# Tuning a Minibinder for an Archaeal CoA Pyrophosphatase

The target is a CoA pyrophosphatase from a Candidatus Heimdallarchaeota archaeon: MINLEFIKTKISSHKPTYLPDDGCTRGAVVIPIFKKGNHIYVLFTKRTEDLPTHKGQISFPGGRKDENDDSLLATALRETNEEIGLSSSSLEVWGELDQIRTHTSNFLLSVFLCFIPHSFKLTINEKEVEEILEVPLEELLDDKKWVQKEFKDENIIHNVWFFDFQSKIIWGATAEIVKQFLSLLHEEPY

The starting design is a 66-residue minibinder: NEEEEEEKERLRRILLLLKKLILSEKGDEDAEEEYEEFKKEVDGMTLEEMYEELEHLMEEWFDIER

Modelled complex:
């Protein structure tokens, strides 16, 4: 049975894998989770079509490191507040997942899982965010809703994941982050 | 069966998403016409053909983004 205490234990005890910084653009995202009724949800944003990159794609709140950010966690929290109005005081940071290097945009992403302990009301930045998606964790755990395809780029094989929720597709780096998160929940002691 | 039809519907949505993204990045004047033609092609595919097409679209997308 996967519950909030189990998730918190797994995430808070995880030791992140860090990747070499080979001139990548540094960024960070938040995986926001919350409980509504008896169900755990994961929050995503859908980017507006007016953005220069990643138009209309579904992603976690977050963005590029700024000169004034004291850490990548600070980047993730600042961007989350700017995009959807969730201040750091409304979040409990439970831990950091492994870093992800994006295939196409040359980002090195730090990933933080945060719990929203109380009912919340978002203030959406409509210039950046078109829609909020709240996906039940049990939907993400249903293997039948995933499609995976290997892609060869020169000598490197990449796994690309696609997840279908209510006819909306989560894929690319966002789906990879979700798969990493879910893998931590399935880890068992030897 | 029902599981196979659900899988085809998921693949259809993924294929249409990728095709639209590719056409948007290319910016060709006939992108809408090509998209509608692609939709008809997908409707005639078997599951195996859809996975083969997914591989082709992924190769094209990453070549564009390179």
């Amino acid at each position: 049975m996967i519950n909030l205490e189990f998730i918190k234990t797994k995430i808070s005890s995880h030791k992140p894998t860090y990747l070499p910084d080979d001139g990548c653009t540094r960024g960070a995202v938040v995986i926001p989770i919350f409980k509504k009724g008896n169900h755990i949800y994961v929050l995503f944003t859908k980017r507006t079509e007016d953005l220069p990159t990643h138009k209309g794609q579904i992603s976690f709140p977050g963005g590029r490191k700024d000169e004034n950010d004291d850490s990548l966690l600070a980047t993730a929290l600042r961007e989350t507040n700017e995009e959807i109005g969730l201040s750091s005081s409304s979040l409990e940071v439970w831990g950091e997942l492994d870093q992800i290097r994006t295939h196409t945009s040359n980002f090195l992403l730090s990933v933080f899982l945060c719990f929203i302990p109380h009912s919340f009301k978002l203030t959406i930045n409509e210039k950046e965010v078109e829609e909020i998606l709240e996906v039940p964790l049990e939907e993400l755990l249903d293997d039948k809703k995933w499609v995976q395809k290997e892609f060869k780029d020169e000598n490197i094989i990449h796994n690309v994941w696609f997840f279908d929720f209510q006819s909306k597709i989560i894929w690319g780096a966002t789906a990879e982050i979700v798969k990493q998160f879910l893998s931590l929940l399935h880890e068992e002691p030897y | 069966n029902e599981e196979e039809e659900e899988e085809k519907e998921r693949l259809r949505r993924i294929l249409l998403l990728l095709k639209k993204l590719i056409l948007s990045e290319k910016g060709d004047e006939d992108a809408e016409e090509e998209y509608e033609e692609f939709k008809k092609e997908v409707d005639g595919m078997t599951l195996e053909e859809m996975y083969e097409e997914l591989e082709h679209l992924m190769e094209e997308w990453f070549d564009i983004e390179r």

The site is mostly strand, with the target's hydrophobic V147, F151, V160, F162, I169 and W171 alongside its charged K144, K149, D153 and D164. The binder meets it with helices 1 and 3. Every structure and binding outcome here is computed, not measured.

Each mutant is made from the baseline, the best design so far, and compared with it. Mutations always refer to the binder.

## 1. F62N

Problem: F62, in helix 3, rests against the target's H103, T104, F151 and V160. What happens when a small, polar asparagine replaces it?

Solution: Computed binding goes down. N62 keeps F151 and hydrogen-bonds to the target's D153, but loses the other contacts. The new bond probably cannot repay the lost nonpolar surface.

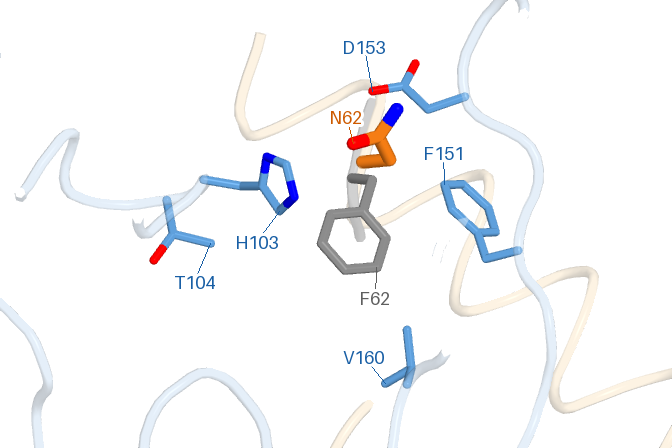
F62N near the target's H103, T104, F151, D153 and V160, with the old side chain gray, the new one orange and target residues blue. Here and below, any dashes link polar atoms that lie close in one sampled model; the text follows the consensus of the predictions, so the two can differ.

## 2. R10E/F62Y

Problem: R10, in helix 1, hydrogen-bonds to the backbone of the target's K144 and lies against K145 and D164. How does the binder fare with this charge reversed and a hydroxyl added to F62's ring?

Solution: Computed binding drops sharply, and no reliable bound arrangement emerges. Glutamate cannot donate arginine's hydrogen bond and may repel D164, but the paired mutations leave the cause unsettled.

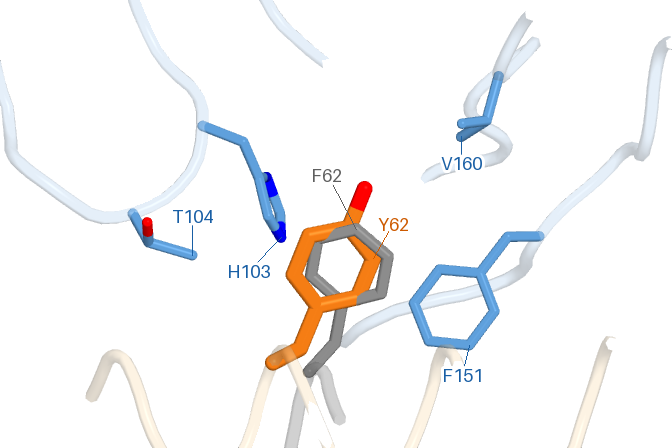
F62Y with the target's H103, T104, F151 and V160.

## 3. R10K

Problem: Lysine keeps the positive charge. Can it stand in for R10 beside the target's K144, K145 and D164?

Solution: Computed binding goes down. K10 retains the backbone hydrogen bond and K145, but trades D164 for V147. The binder's E3 also loses its salt bridge to K144, and R13 shifts from I169 toward D164. Arginine's reach and flat tip seem to matter beyond its charge.

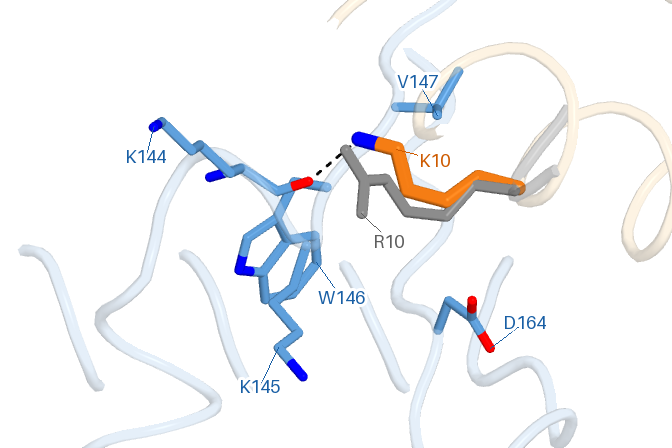
R10K with the target's K144, K145, W146, V147 and D164.

## 4. R13S/E59Q

Problem: R13, in helix 1, forms a salt bridge with the target's D164 and touches S167 and I169, while E59, in helix 3, leans on F151. What follows from making both neutral?

Solution: The pair sends computed binding down. S13 hydrogen-bonds to D164 and keeps I169 but loses S167, and Q59 still meets F151. Serine may be too short, though neither mutation is tested alone.

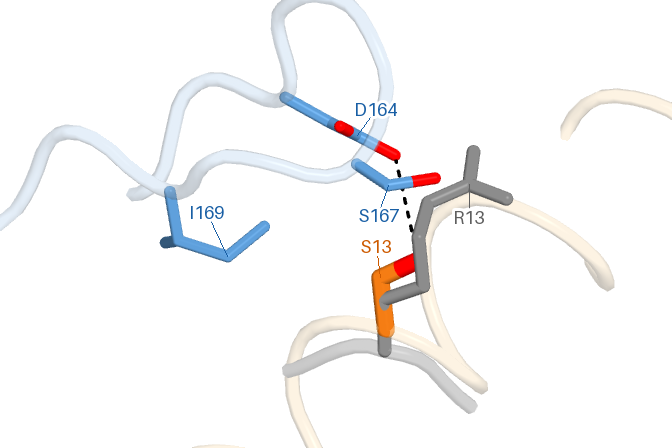
R13S with the target's D164, S167 and I169.

## 5. R10E/L17P

Problem: L17, in helix 1, covers the target's I169 and W171. What if it becomes proline while glutamate replaces R10, the partner of the target's K144 backbone?

Solution: Down goes computed binding. E10 only grazes K144, P17 swaps W171 for S167, and the salt bridges from the binder's E3 and R13 disappear. Proline may distort the helix, and the missing arginine could also contribute.

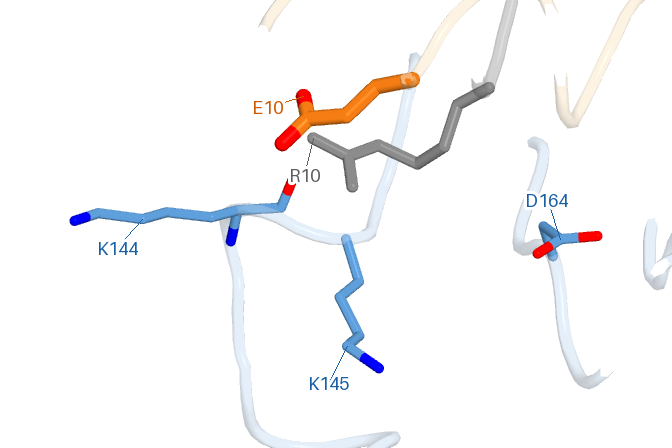
R10E with the target's K144, K145 and D164.

## 6. L17H

Problem: With R10 left in place, how does a polar histidine ring compare with L17 against the target's I169 and W171?

Solution: Computed binding goes up, and L17H joins the baseline. H17 keeps only I169, while the binder's L21 gains the target's Q57. R13 moves from I169 toward D164, and R10 leaves D164. Helix 1 may settle differently, but the contacts do not clearly explain the gain.

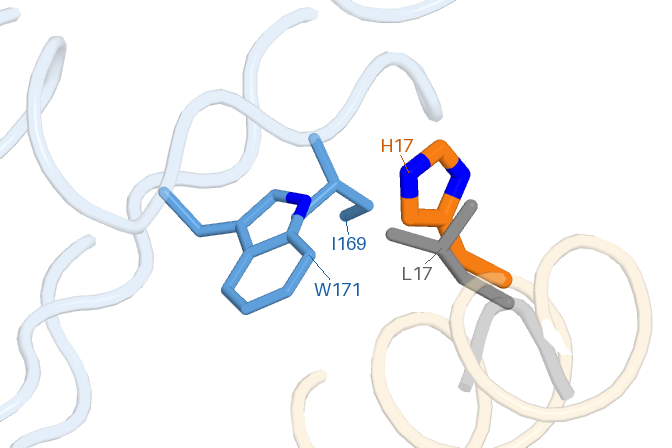
L17H with the target's I169 and W171.

## 7. R66K

Problem: R66, in the binder's terminal loop, forms a salt bridge with the target's D153. Does it matter which positive residue sits here?

Solution: Computed binding holds about level, so the baseline keeps R66. K66 makes the same salt bridge, suggesting that either charged tip serves.

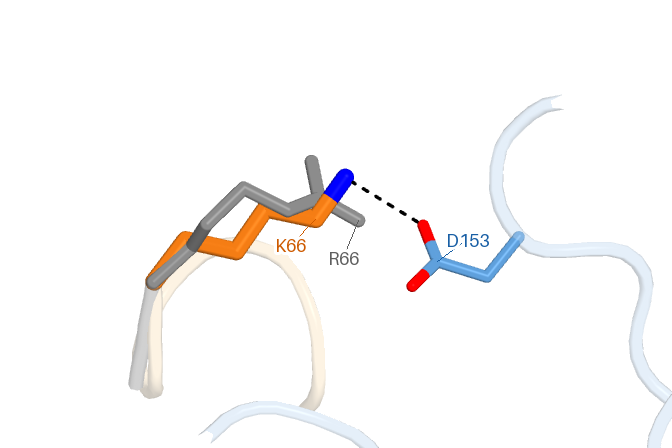
R66K with the target's D153.

## 8. L54N

Problem: L54, in helix 3, nestles against the target's K149 and F162. What does asparagine, similar in size but polar, do here?

Solution: Computed binding goes far down, and the model cannot place the binder with confidence. Burying an amide against F162 probably strips it of water without supplying hydrogen-bond partners.

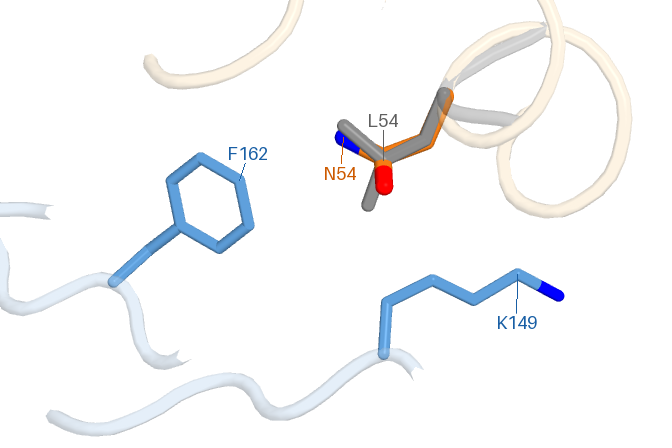
L54N laid onto the baseline's pose, with the target's K149 and F162.

## 9. R10W

Problem: R10 still bonds to the target's K144 backbone and touches K145. How does tryptophan, with its broad ring and NH donor, fare instead?

Solution: A steep fall in computed binding follows, leaving the placement uncertain. The rigid ring likely cannot reach the backbone as slender, flexible arginine does.

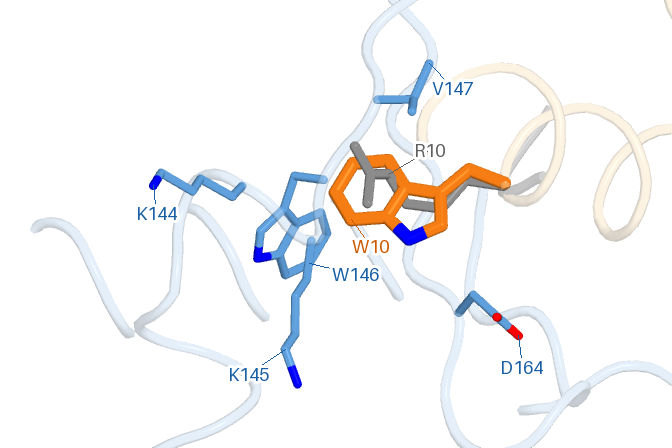
R10W with the target's K144, K145, W146, V147 and D164.

## 10. R13N

Problem: R13 now touches the target's D164 and S167, with a salt bridge to the former. What is the effect of a shorter, neutral asparagine?

Solution: Computed binding goes up, and R13N is carried forward. N13 keeps both neighbors and hydrogen-bonds to D164. A compact amide may be cheaper to hold still than arginine, while reaching S167, which serine did not.

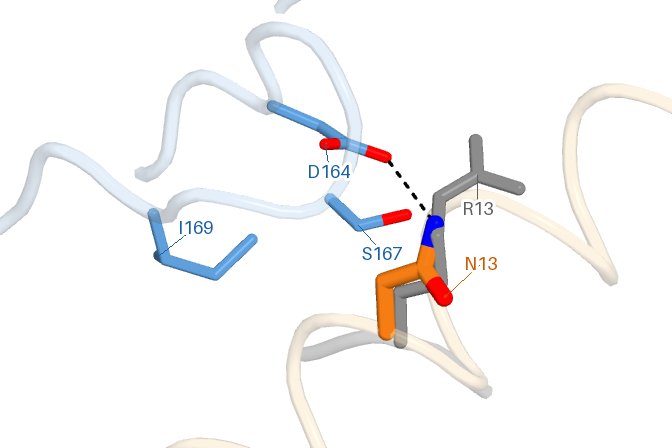
R13N with the target's D164, S167 and I169.

## 11. L18R

Problem: L18, in helix 1, sits against the target's F162 and W171. Arginine can stack on aromatic rings, so how does it do here?

Solution: Computed binding plunges, and no dependable complex is predicted. The likely cost is forcing a long, charged side chain into a hydrophobic space.

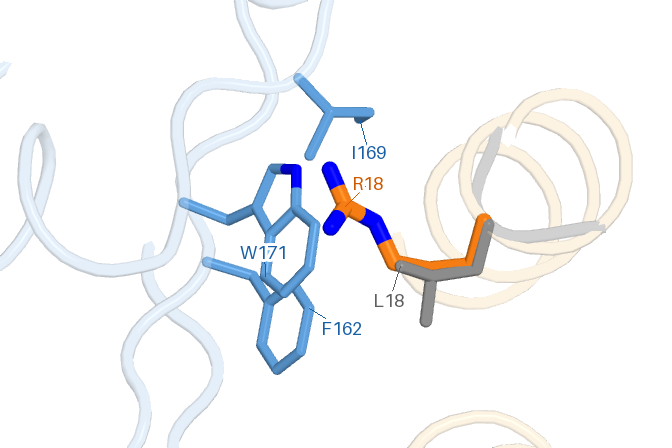
L18R laid onto the baseline's pose, with the target's F162, I169 and W171.

## 12. F62L

Problem: In the current baseline, F62 touches the target's T104, F151, D153 and H158. What changes if leucine replaces the ring?

Solution: Computed binding is about the same, and F62 stays. L62 retains only F151 and D153. Set beside F62N, this suggests that nonpolar bulk matters more than aromaticity.

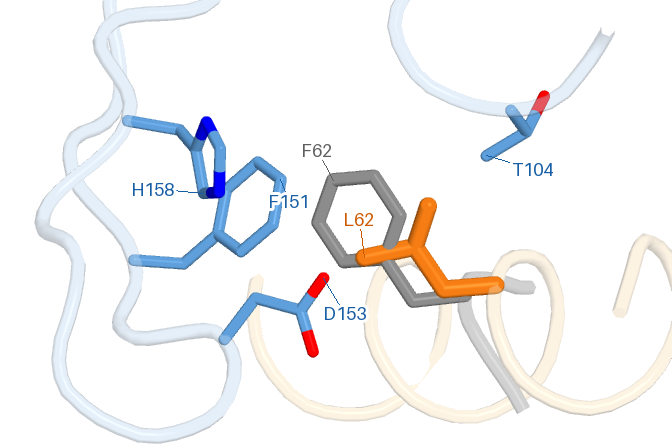
F62L with the target's T104, F151, D153 and H158.

## 13. M58F

Problem: M58, in helix 3, lies among the target's F151, V160, F162 and W171. What comes of adding phenylalanine to this aromatic cluster?

Solution: Computed binding goes down steeply. F58 keeps F151, V160 and W171 but loses F162, and the binder's F62 parts from F151. The stiff ring probably crowds the space and displaces neighboring packing.

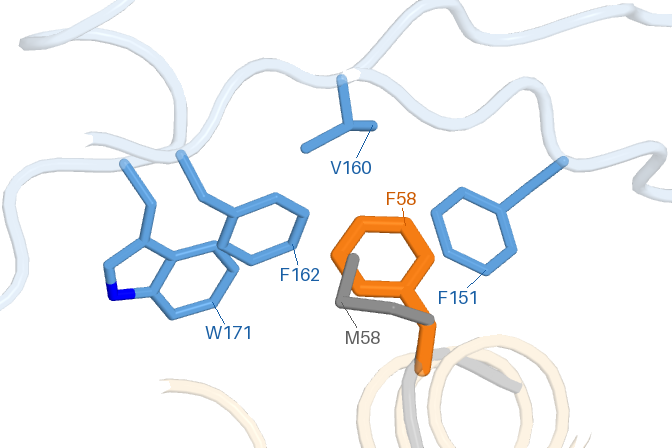
M58F with the target's F151, V160, F162 and W171.

## 14. M58L/F62Y

Problem: M58 and F62 share the target's F151, and M58 also reaches V160, F162 and W171. How do leucine and tyrosine work there together?

Solution: Up goes computed binding, and both mutations enter the baseline. L58 trades W171 for K149 and keeps the rest, while Y62 meets H103, T104 and F151. Compact leucine may fit where phenylalanine crowds, and tyrosine may suit the polar rim, but neither can take sole credit. The result also points toward R10E as the trouble in mutant 2.

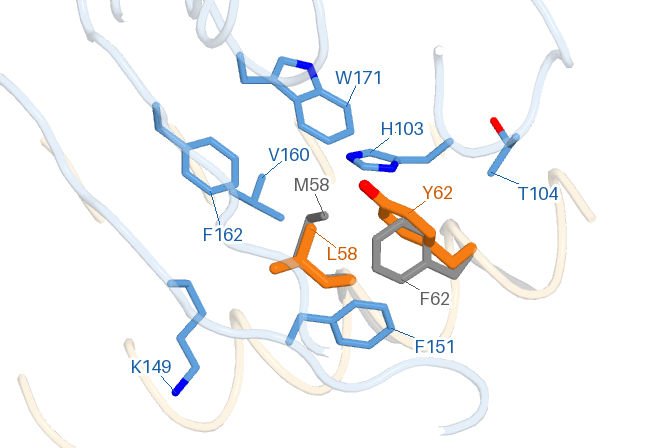
M58L/F62Y with the target's H103, T104, K149, F151, V160, F162 and W171.

## 15. L57F

Problem: L57, in helix 3, has no lasting contact with the target. What does a larger phenylalanine bring?

Solution: Computed binding goes down. F57 reaches the target's W171, but the binder's L58 loses F162. The new contact apparently comes at the expense of a more useful one.

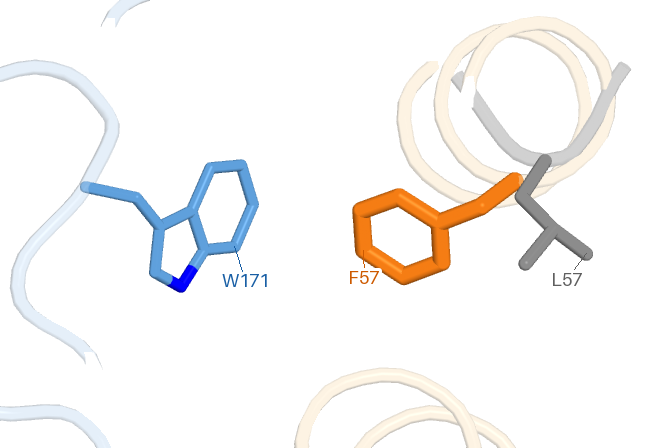
L57F with the target's W171.

## 16. E65M

Problem: E65, near the end of helix 3, touches the target's T104. How does uncharged methionine compare?

Solution: Computed binding scarcely moves, and E65 remains. M65 also touches T104, so this contact seems not to depend on charge.

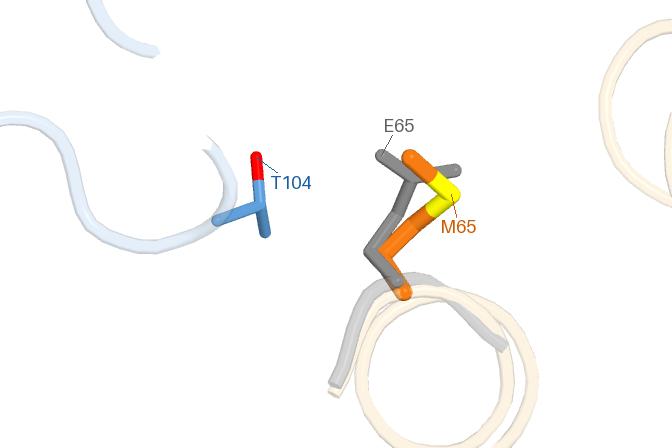
E65M with the target's T104.

## What the predictions favor

The best design is mutant 14, which carries R13N/L17H/M58L/F62Y: NEEEEEEKERLRNILLHLKKLILSEKGDEDAEEEYEEFKKEVDGMTLEEMYEELEHLLEEWYDIER

Its computed binding is far above that of the starting design, and its interface is modelled with confidence.

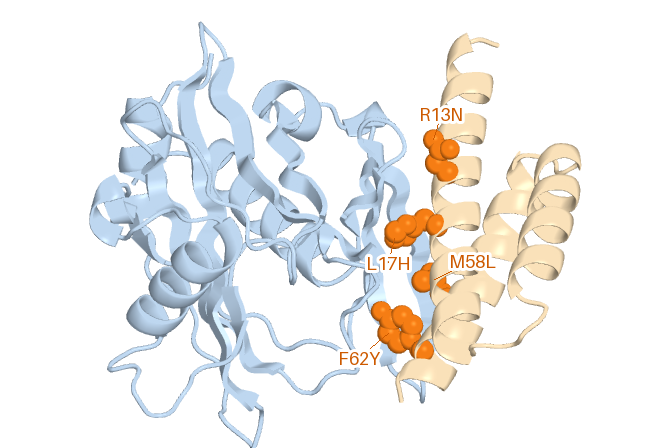
The final complex, with the target pale blue, the binder pale orange and side chains that differ from the start as orange spheres.

At the center, the predictions favor leucines at binder positions 18, 54 and 58, all meeting the target's F162, with L18 also on W171 and L58 on F151 and V160. The binder's I14, L21 and W61 add hydrophobic cover, though they are untested. Position 62 does best with a sizable, mostly nonpolar side chain against the target's F151.

Around that center, they favor arginine at binder position 10 for the target's K144 backbone, asparagine at 13 for D164 and S167, and histidine at 17 beside I169. Position 65 tolerates methionine, and 66 accepts arginine or lysine opposite the target's D153.

The changes to avoid are replacing the binder's R10, putting polar or charged groups at 18 or 54, shrinking 62 to asparagine, and placing phenylalanine at 57 or 58, where it costs packing against the target's F162.